User: Which surface of the target does this minibinder cover? The target is a DUF6434 domain-containing protein from Pseudomonadota, possibly a single domain of it.

Target sequence: METDWHSSSLTRSTIIDKNYKNTQNVRRFMIKECGENFRFNREFMIWISNATPKNLGDVVDEWKRRYKR

Starting binder, 92 residues: SREMRRIARRFYREARGMLEEAIEFLREEAENPEELVRSLERRAREIVRDFERAARRAESARELRREFERLNKRLDRTVDRHMERVERARRQ

In silico complex, binder last:
């Protein structure tokens, strides 16, 4: 079972699979979870690629750790 | 209609945001970014024009939402292809 990263309903539990991309669908999810100031900046995109987070919850938590207090 | 105008504004806002992020990444991480940036900009303009035509032809918000998703997916894939060229260079 593979996630369609362009159109699937996304949650914190959604597993990041080999087809993961920083899509508009993911951006919308991140804005909902983290706020309107979310963006895929360079350092964050590099972290996603290198750290291989398990699920979208990991991505949300790391963005908040880096950029929100 | 108001809903259709709202859908179109969202398309442009989201497209602009994605392109700005991608162009910033290409300029900072690619070895020769200007060709990649011009290629991405050209392709994005084609997609935006296709959306504008679809918006003029759409007879309902549902129809426009379908075109929104189709063209947004095309933009996502276009951006991904440009980003992959940088990723391949970095992996060596």
């Amino acid at each position: 079972m593979e996630t369609d990263w362009h159109s699937s309903s996304l949650t914190r539990s959604t597993i990041i699979d080999k087809n993961y991309k920083n899509t508009q669908n993911v951006r919308r999810f991140m804005i909902k979870e983290c706020g309107e100031n979310f963006r895929f900046n360079r350092e964050f995109m590099i972290w996603i690629s290198n750290a291989t987070p398990k699920n979208l919850g990991d991505v949300v938590d790391e963005w908040k750790r880096r950029y929100k207090r | 209609s108001r809903e259709m105008r709202r859908i179109a504004r969202r398309f442009y806002r989201e497209a602009r945001g994605m392109l700005e992020e991608a162009i910033e990444f290409l300029r900072e991480e690619a070895e020769n970014p200007e060709e990649l940036v011009r290629s991405l900009e050209r392709r994005a303009r084609e997609i935006v024009r296709d959306f504008e035509r679809a918006a003029r032809r759409a007879e309902s918000a549902r129809e426009l939402r379908r075109e929104f998703e189709r063209l947004n997916k095309r933009l996502d894939r276009t951006v991904d292809r440009h980003m992959e060229r940088v990723e391949r260079a970095r992996r060596q």

Advisor: It covers a patch of helices and loops rich in positive charge, including target Lys21, Arg27, Arg28, Arg39 and Arg42. Alongside these lie polar His6, Thr23 and Gln24 and hydrophobic Phe40, Met45 and Ile46. The binder meets them with helices 1 and 3. All structures and binding outcomes here are computer predictions, not measurements. Each candidate is built on and compared with the reference, the best design so far.

User: Following p.Glu14Asp, how does the binder compare with the reference?

Advisor: It is predicted to bind far worse. Binder Glu14, on helix 1, forms a salt bridge with target Arg28, and its backbone hydrogen-bonds to target Gln24. The candidate has no reliable placement on the target. Aspartate keeps the charge but is one carbon shorter, so reach may matter here.

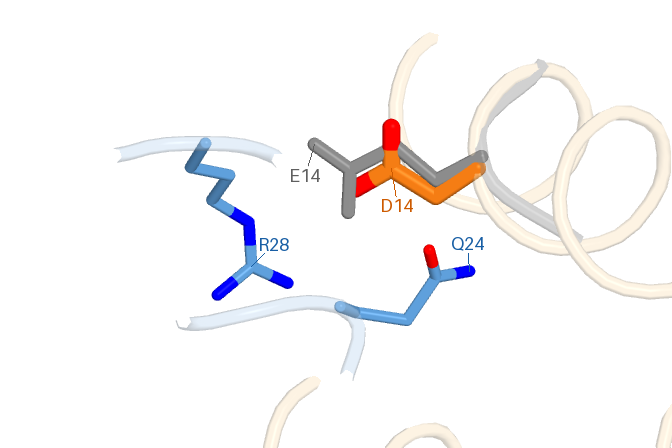
p.Glu14Asp overlaid on the reference pose, with the old side chain gray, the new one orange, and target Gln24 and Arg28 blue. Dashes in these pictures mark polar contacts in a single prediction; the text counts only contacts that most of the models share.

User: What is the net effect of p.Asp76His?

Advisor: A large net loss in predicted binding. Binder Asp76, on helix 3, lies against target Thr23 and hydrogen-bonds to target His6 and the Gln24 backbone. No dependable complex emerges with histidine, whose bulkier ring probably cannot reproduce the carboxylate's bonds.

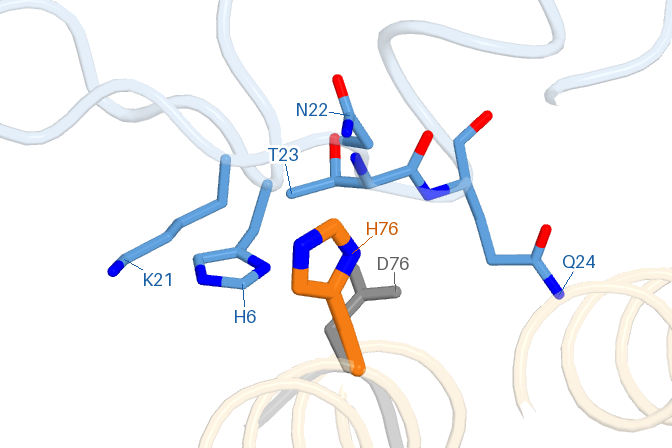
p.Asp76His overlaid on the reference pose near target His6, Thr23 and Gln24.

User: Does p.Met18Glu leave the target bound more firmly?

Advisor: No, far less firmly, by prediction. Binder Met18, on helix 1, rests against target Thr23 and Gln24. The new contacts are uncertain, but tucking a charge into this spot may cost too much in lost hydration.

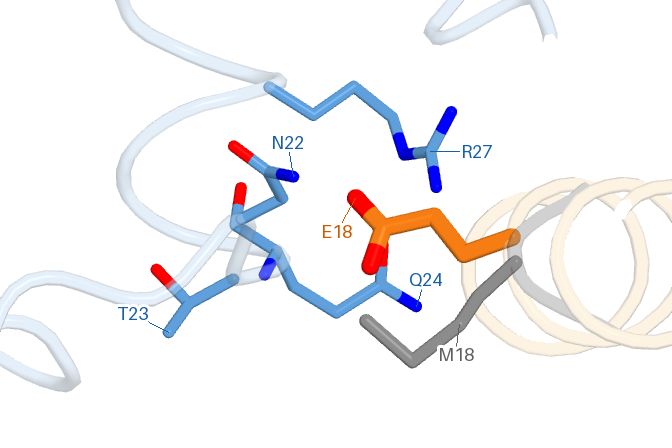
p.Met18Glu on the reference pose, with target Thr23, Gln24 and Arg27.

User: Would dropping p.Phe25Tyr from the panel mean missing a better binder?

Advisor: No, it is expected to bind about the same. Binder Phe25, on helix 1, lies against target Arg42, Met45 and Ile46. Tyrosine loses the Ile46 contact but keeps the others, suggesting that the shared aromatic ring does most of the work. Phe25 stays.

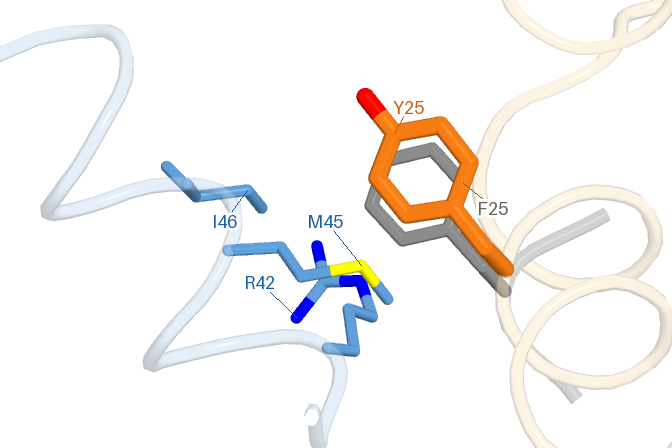
p.Phe25Tyr beside target Arg42, Met45 and Ile46.

User: Would the p.Ala15Val candidate bind more weakly than the reference, or more strongly?

Advisor: More strongly, the predictions say. Binder position 15, on helix 1, only grazes target Gln24 with either residue, so the contacts do not explain the gain. Valine might improve packing within the binder. This candidate becomes the reference.

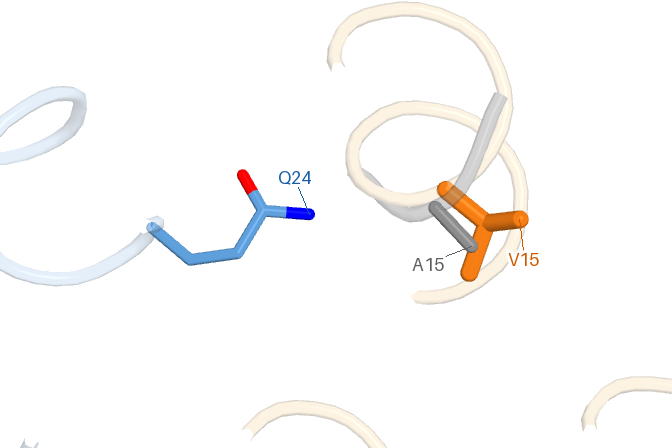
p.Ala15Val beside target Gln24.

User: Does p.Gly17Arg improve binding?

Advisor: No, it makes predicted binding far worse. Binder Gly17, on helix 1, just brushes target Arg27, and the candidate cannot be placed with confidence. A long, positive side chain could both crowd and repel that target arginine.

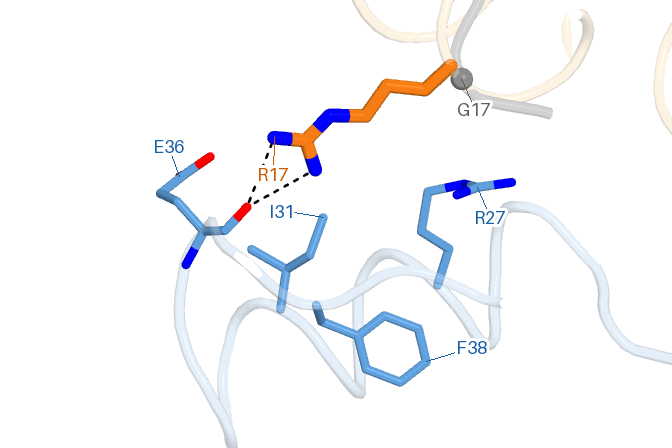
p.Gly17Arg with target Arg27, Ile31, Glu36 and Phe38.

User: How does the binder compare with the reference after p.Met18Arg?

Advisor: Its computed binding is far worse. Binder Met18 sits against target Thr23 and Gln24, whereas arginine yields no trustworthy arrangement. Both charges now fare badly here, which suggests a preference for a nonpolar side chain.

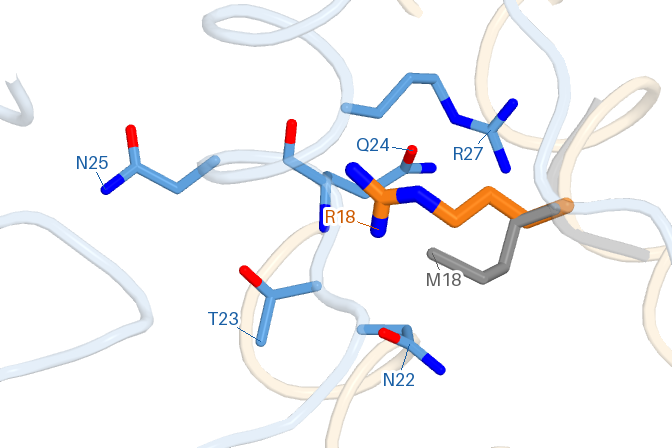
p.Met18Arg on the reference pose, with target Thr23, Gln24 and Arg27.

User: What is the net effect of combining p.Met18Gln, p.Glu21Lys and p.Asp76Thr?

Advisor: A large predicted loss. Binder Glu21, on helix 1, pairs with target Arg27, lies against target Arg39 and Phe40, and hydrogen-bonds to the Phe40 backbone. Lysine reverses its charge, while the other mutations alter the residues facing target Thr23 and Gln24. The resulting geometry is unclear, and no single mutation can take the blame.

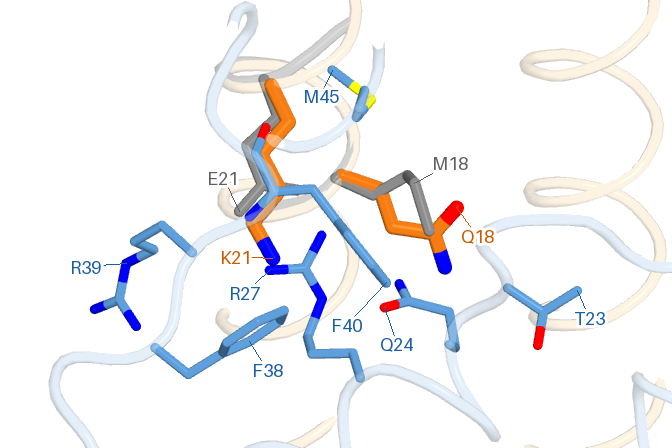
p.Glu21Lys and p.Met18Gln on the reference pose, with target Gln24, Arg27, Arg39 and Phe40.

User: Is the target held more firmly with p.Asn72Thr?

Advisor: No, the modelled hold is far weaker. Binder Asn72, on helix 3, rests against target Gln24, and threonine's contacts cannot be assigned reliably. Threonine branches close to the backbone, which may suit the helix less well or leave its polar group out of reach.

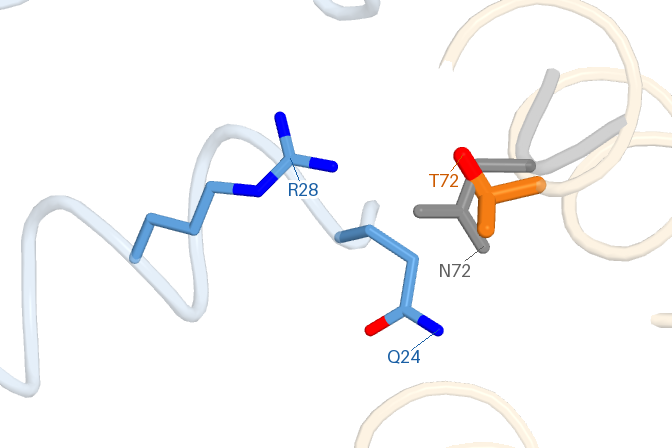
p.Asn72Thr on the reference pose, with target Gln24 and Arg28.

User: If p.Arg10Pro is left off the panel, is a better binder missed?

Advisor: No, predicted binding declines sharply. Binder Arg10 sits near the like charge of target Arg28, yet replacing it with proline gives no credible docking. Proline lacks the backbone hydrogen that a helix needs, so distortion of helix 1 probably outweighs any relief from repulsion.

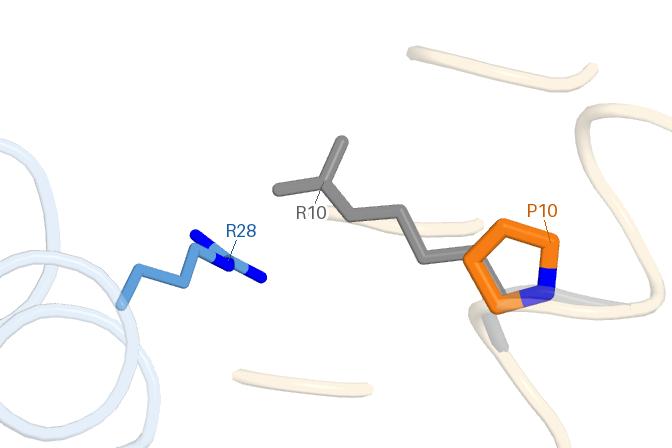
p.Arg10Pro on the reference pose, with target Arg28.

User: Would a candidate with p.Arg10Glu, p.Val15His and p.Lys73Gln bind more weakly or more strongly?

Advisor: Far more weakly, by prediction. In the reference, binder Arg10 is near target Arg28, Val15 skims target Gln24, and Lys73, on helix 3, leans on target His6. The candidate's position is unresolved. Glutamate could in principle attract Arg28, while histidine may fit poorly and glutamine may loosen the His6 contact, but these effects cannot be separated.

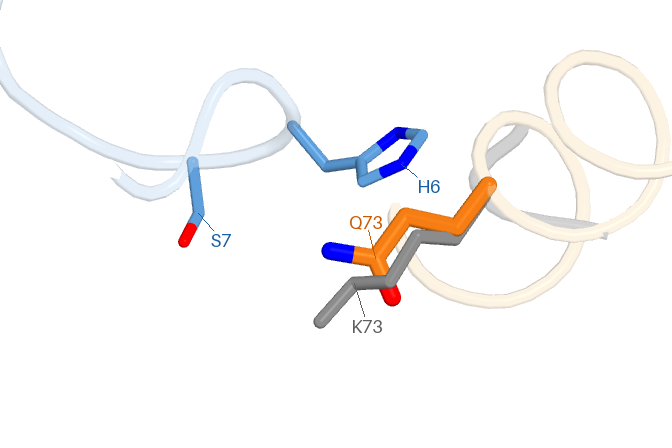
p.Lys73Gln on the reference pose, with target His6 and Ser7.

User: Does p.Asp76Thr alone improve binding?

Advisor: No, computed binding becomes far worse. Binder Asp76 hydrogen-bonds to target His6 and the Gln24 backbone, and threonine, like histidine, leaves no convincing complex. Both results suggest that this site needs aspartate's particular shape and charge.

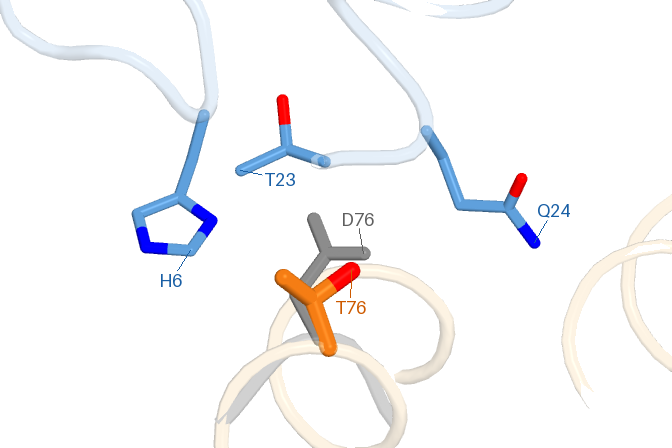
p.Asp76Thr on the reference pose, with target His6, Thr23 and Gln24.

User: Following p.Glu14Gln, how does binding compare with the reference?

Advisor: It is predicted to be far worse. Glutamine has the length of binder Glu14 but cannot form its salt bridge with target Arg28, and the new contacts are undetermined. Taken with the aspartate result, this implies that both charge and reach matter.

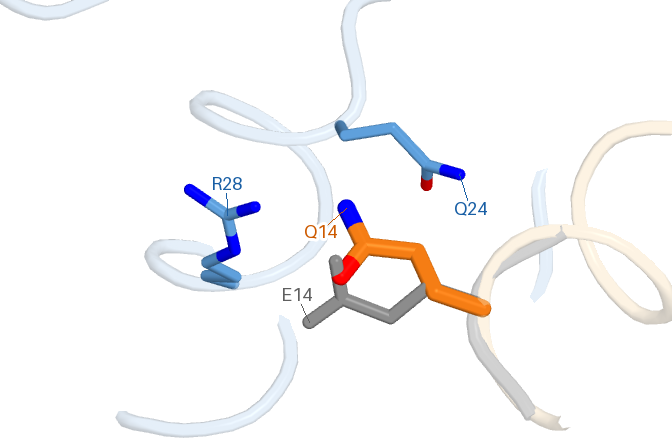
p.Glu14Gln on the reference pose, with target Gln24 and Arg28.

User: What net effect does p.Glu29Arg have?

Advisor: A large loss in expected binding. Binder Glu29, late in helix 1, lies along target Arg42 and forms a salt bridge with it. The candidate finds no well-defined placement, plausibly because arginine turns that attraction into repulsion.

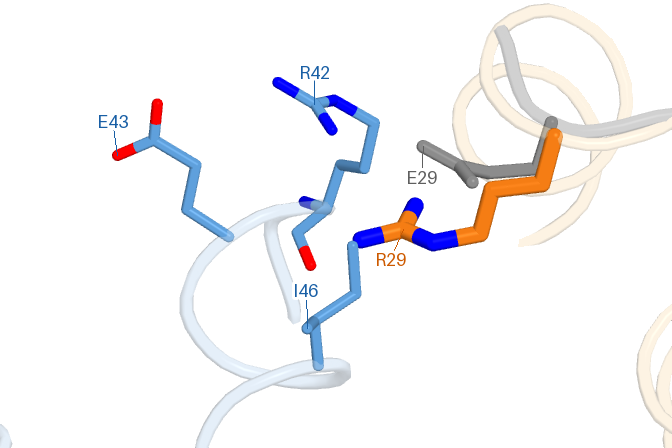
p.Glu29Arg on the reference pose, with target Arg42, Glu43 and Ile46.

User: Do p.Met18Thr, p.Glu21Trp and p.Asp80Phe together leave the target bound more firmly?

Advisor: No, far less firmly in the predictions. The mutations shorten binder residue 18 and remove the charges that pair Glu21 with target Arg27 and Asp80, on helix 3, with target Lys21. No reliable structure shows where the new rings go, and each mutation's share of the loss is unknown.

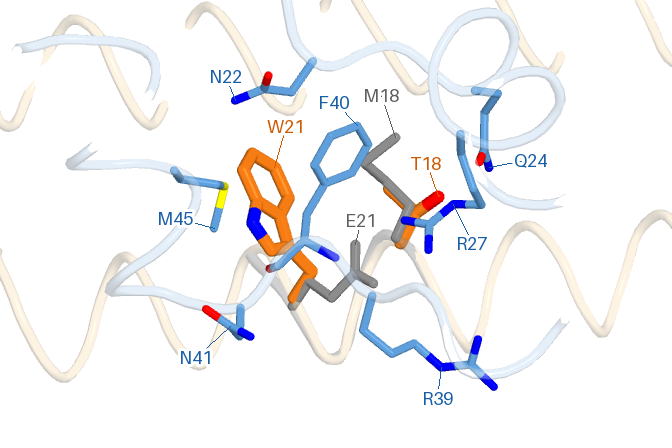
p.Glu21Trp and p.Met18Thr on the reference pose, with target Gln24, Arg27, Arg39 and Phe40.

User: Would dropping p.Met18Phe mean missing a better binder?

Advisor: Yes, it is predicted to bind far better. Binder Phe18 keeps methionine's contacts with target Thr23 and Gln24 and also reaches Asn22, Arg27 and Phe40. Binder Glu21 now nestles against target Arg27 as well. A broad, nonpolar ring seems to fill this site more fully than methionine, without the cost of burying glutamate or arginine. This candidate, carrying Val15 and Phe18, becomes the reference.

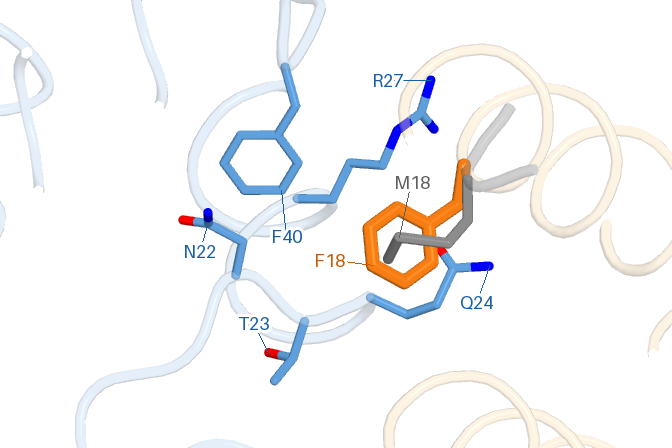
p.Met18Phe among target Asn22, Thr23, Gln24, Arg27 and Phe40.

User: Would combining p.Glu28Gly, p.Asn32Asp and p.Asn72Asp make binding weaker or stronger?

Advisor: Stronger, by prediction. Binder Asp72 loses asparagine's hydrogen bond to target Gln24 but stays against it and gains a salt bridge with target Arg28. On helix 1, Gly28 gives up most of glutamate's contact with target Arg42, while binder loop residue 32 has no lasting target contact in either form.

Elsewhere, binder Glu29 gains contact with target Ile46, binder Glu69 loses a salt bridge with target Arg28, and binder Asp76 no longer presses against target Gln24, though it still bonds to that backbone. The new charge pair, or a more negative binder overall, may suit this basic surface, but no mutation is tested alone. All three enter the reference.

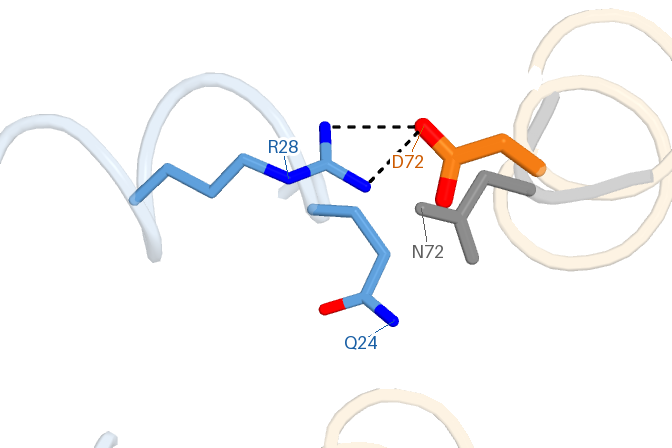
p.Asn72Asp beside target Gln24 and Arg28.

User: Does p.Glu21Asp improve binding?

Advisor: No, it makes modelled binding worse. Binder Asp21 keeps the salt bridge with target Arg27 and the bond to the target Phe40 backbone, and even adds a salt bridge with target Arg39. However, the shorter side chain no longer lies snugly along Arg27, and that fit may matter more than another charge pair. Glu21 stays.

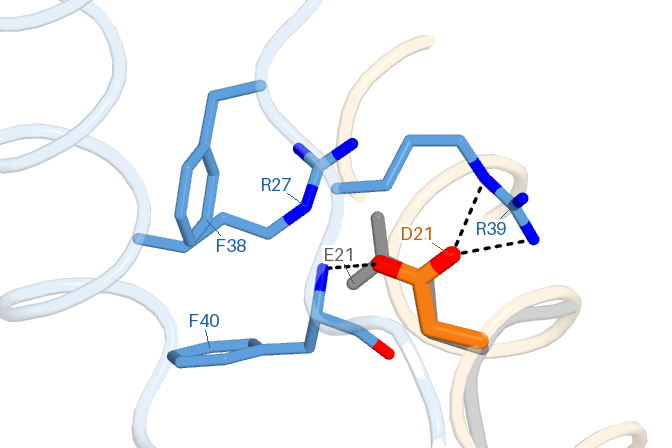
p.Glu21Asp with target Arg27, Phe38, Arg39 and Phe40.

User: After p.Glu20Asp, how does the binder compare with the reference?

Advisor: It is predicted to bind comparably. Binder position 20, on helix 1, makes only glancing contact with target Arg39 with either acid, so length appears unimportant there. The reference is unchanged.

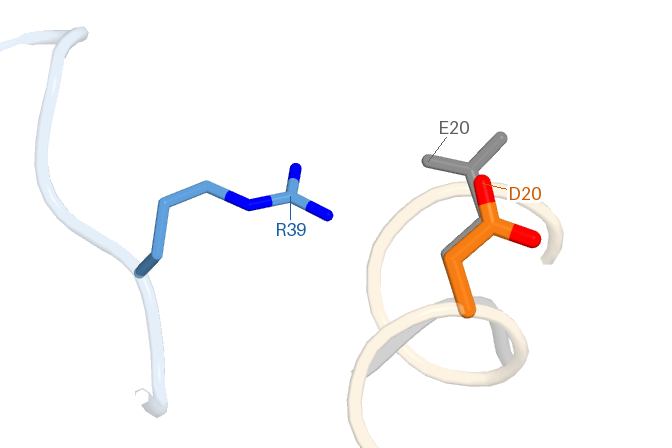
p.Glu20Asp beside target Arg39.

User: Which design ranks best overall, and what does this target want from a binder?

Advisor: The best carries p.Ala15Val, p.Met18Phe, p.Glu28Gly, p.Asn32Asp and p.Asn72Asp. It is predicted to bind far better than the starting design, and its interface is modelled with confidence.

Its sequence: SREMRRIARRFYREVRGFLEEAIEFLRGEAEDPEELVRSLERRAREIVRDFERAARRAESARELRREFERLDKRLDRTVDRHMERVERARRQ

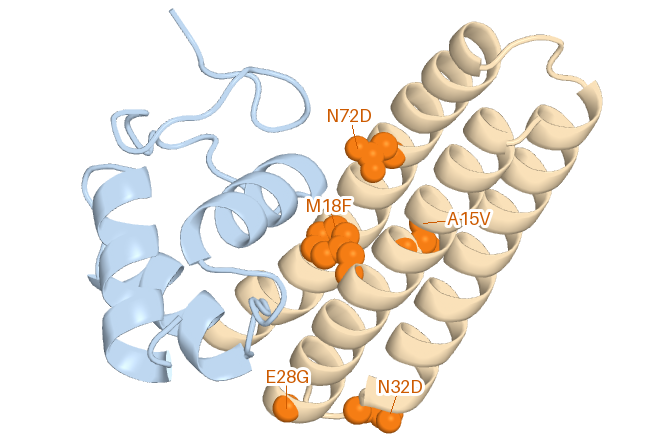
The whole final complex, with the target pale blue, the binder pale orange, and side chains that differ from the start as orange spheres.

The predictions favor aromatic packing surrounded by well-placed acids. On binder helix 1, phenylalanine at 18 fills the site between target Thr23, Gln24, Arg27 and Phe40, and either phenylalanine or tyrosine at 25 covers target Arg42 and Met45. Valine is preferred to alanine at 15, for unclear reasons. Glutamates at 14, 21 and 29 pair with target Arg28, Arg27 and Arg42, respectively.

On binder helix 3, they favor aspartate at 76 for its hydrogen bonds to target His6 and the Gln24 backbone. Aspartate at 72, facing target Arg28, is supported only as part of a combination. Binder Asp80 and Glu84 pair with target Lys21, and binder Met83 meets target Met45, though none is tested alone.

The predictions argue against shortening binder Glu14 or Glu21, neutralizing Glu14, or placing a charge at 18. They also disfavor proline at 10, threonine at 72, threonine or histidine at 76, and arginine at 17 or 29, where it would face the target's own arginines.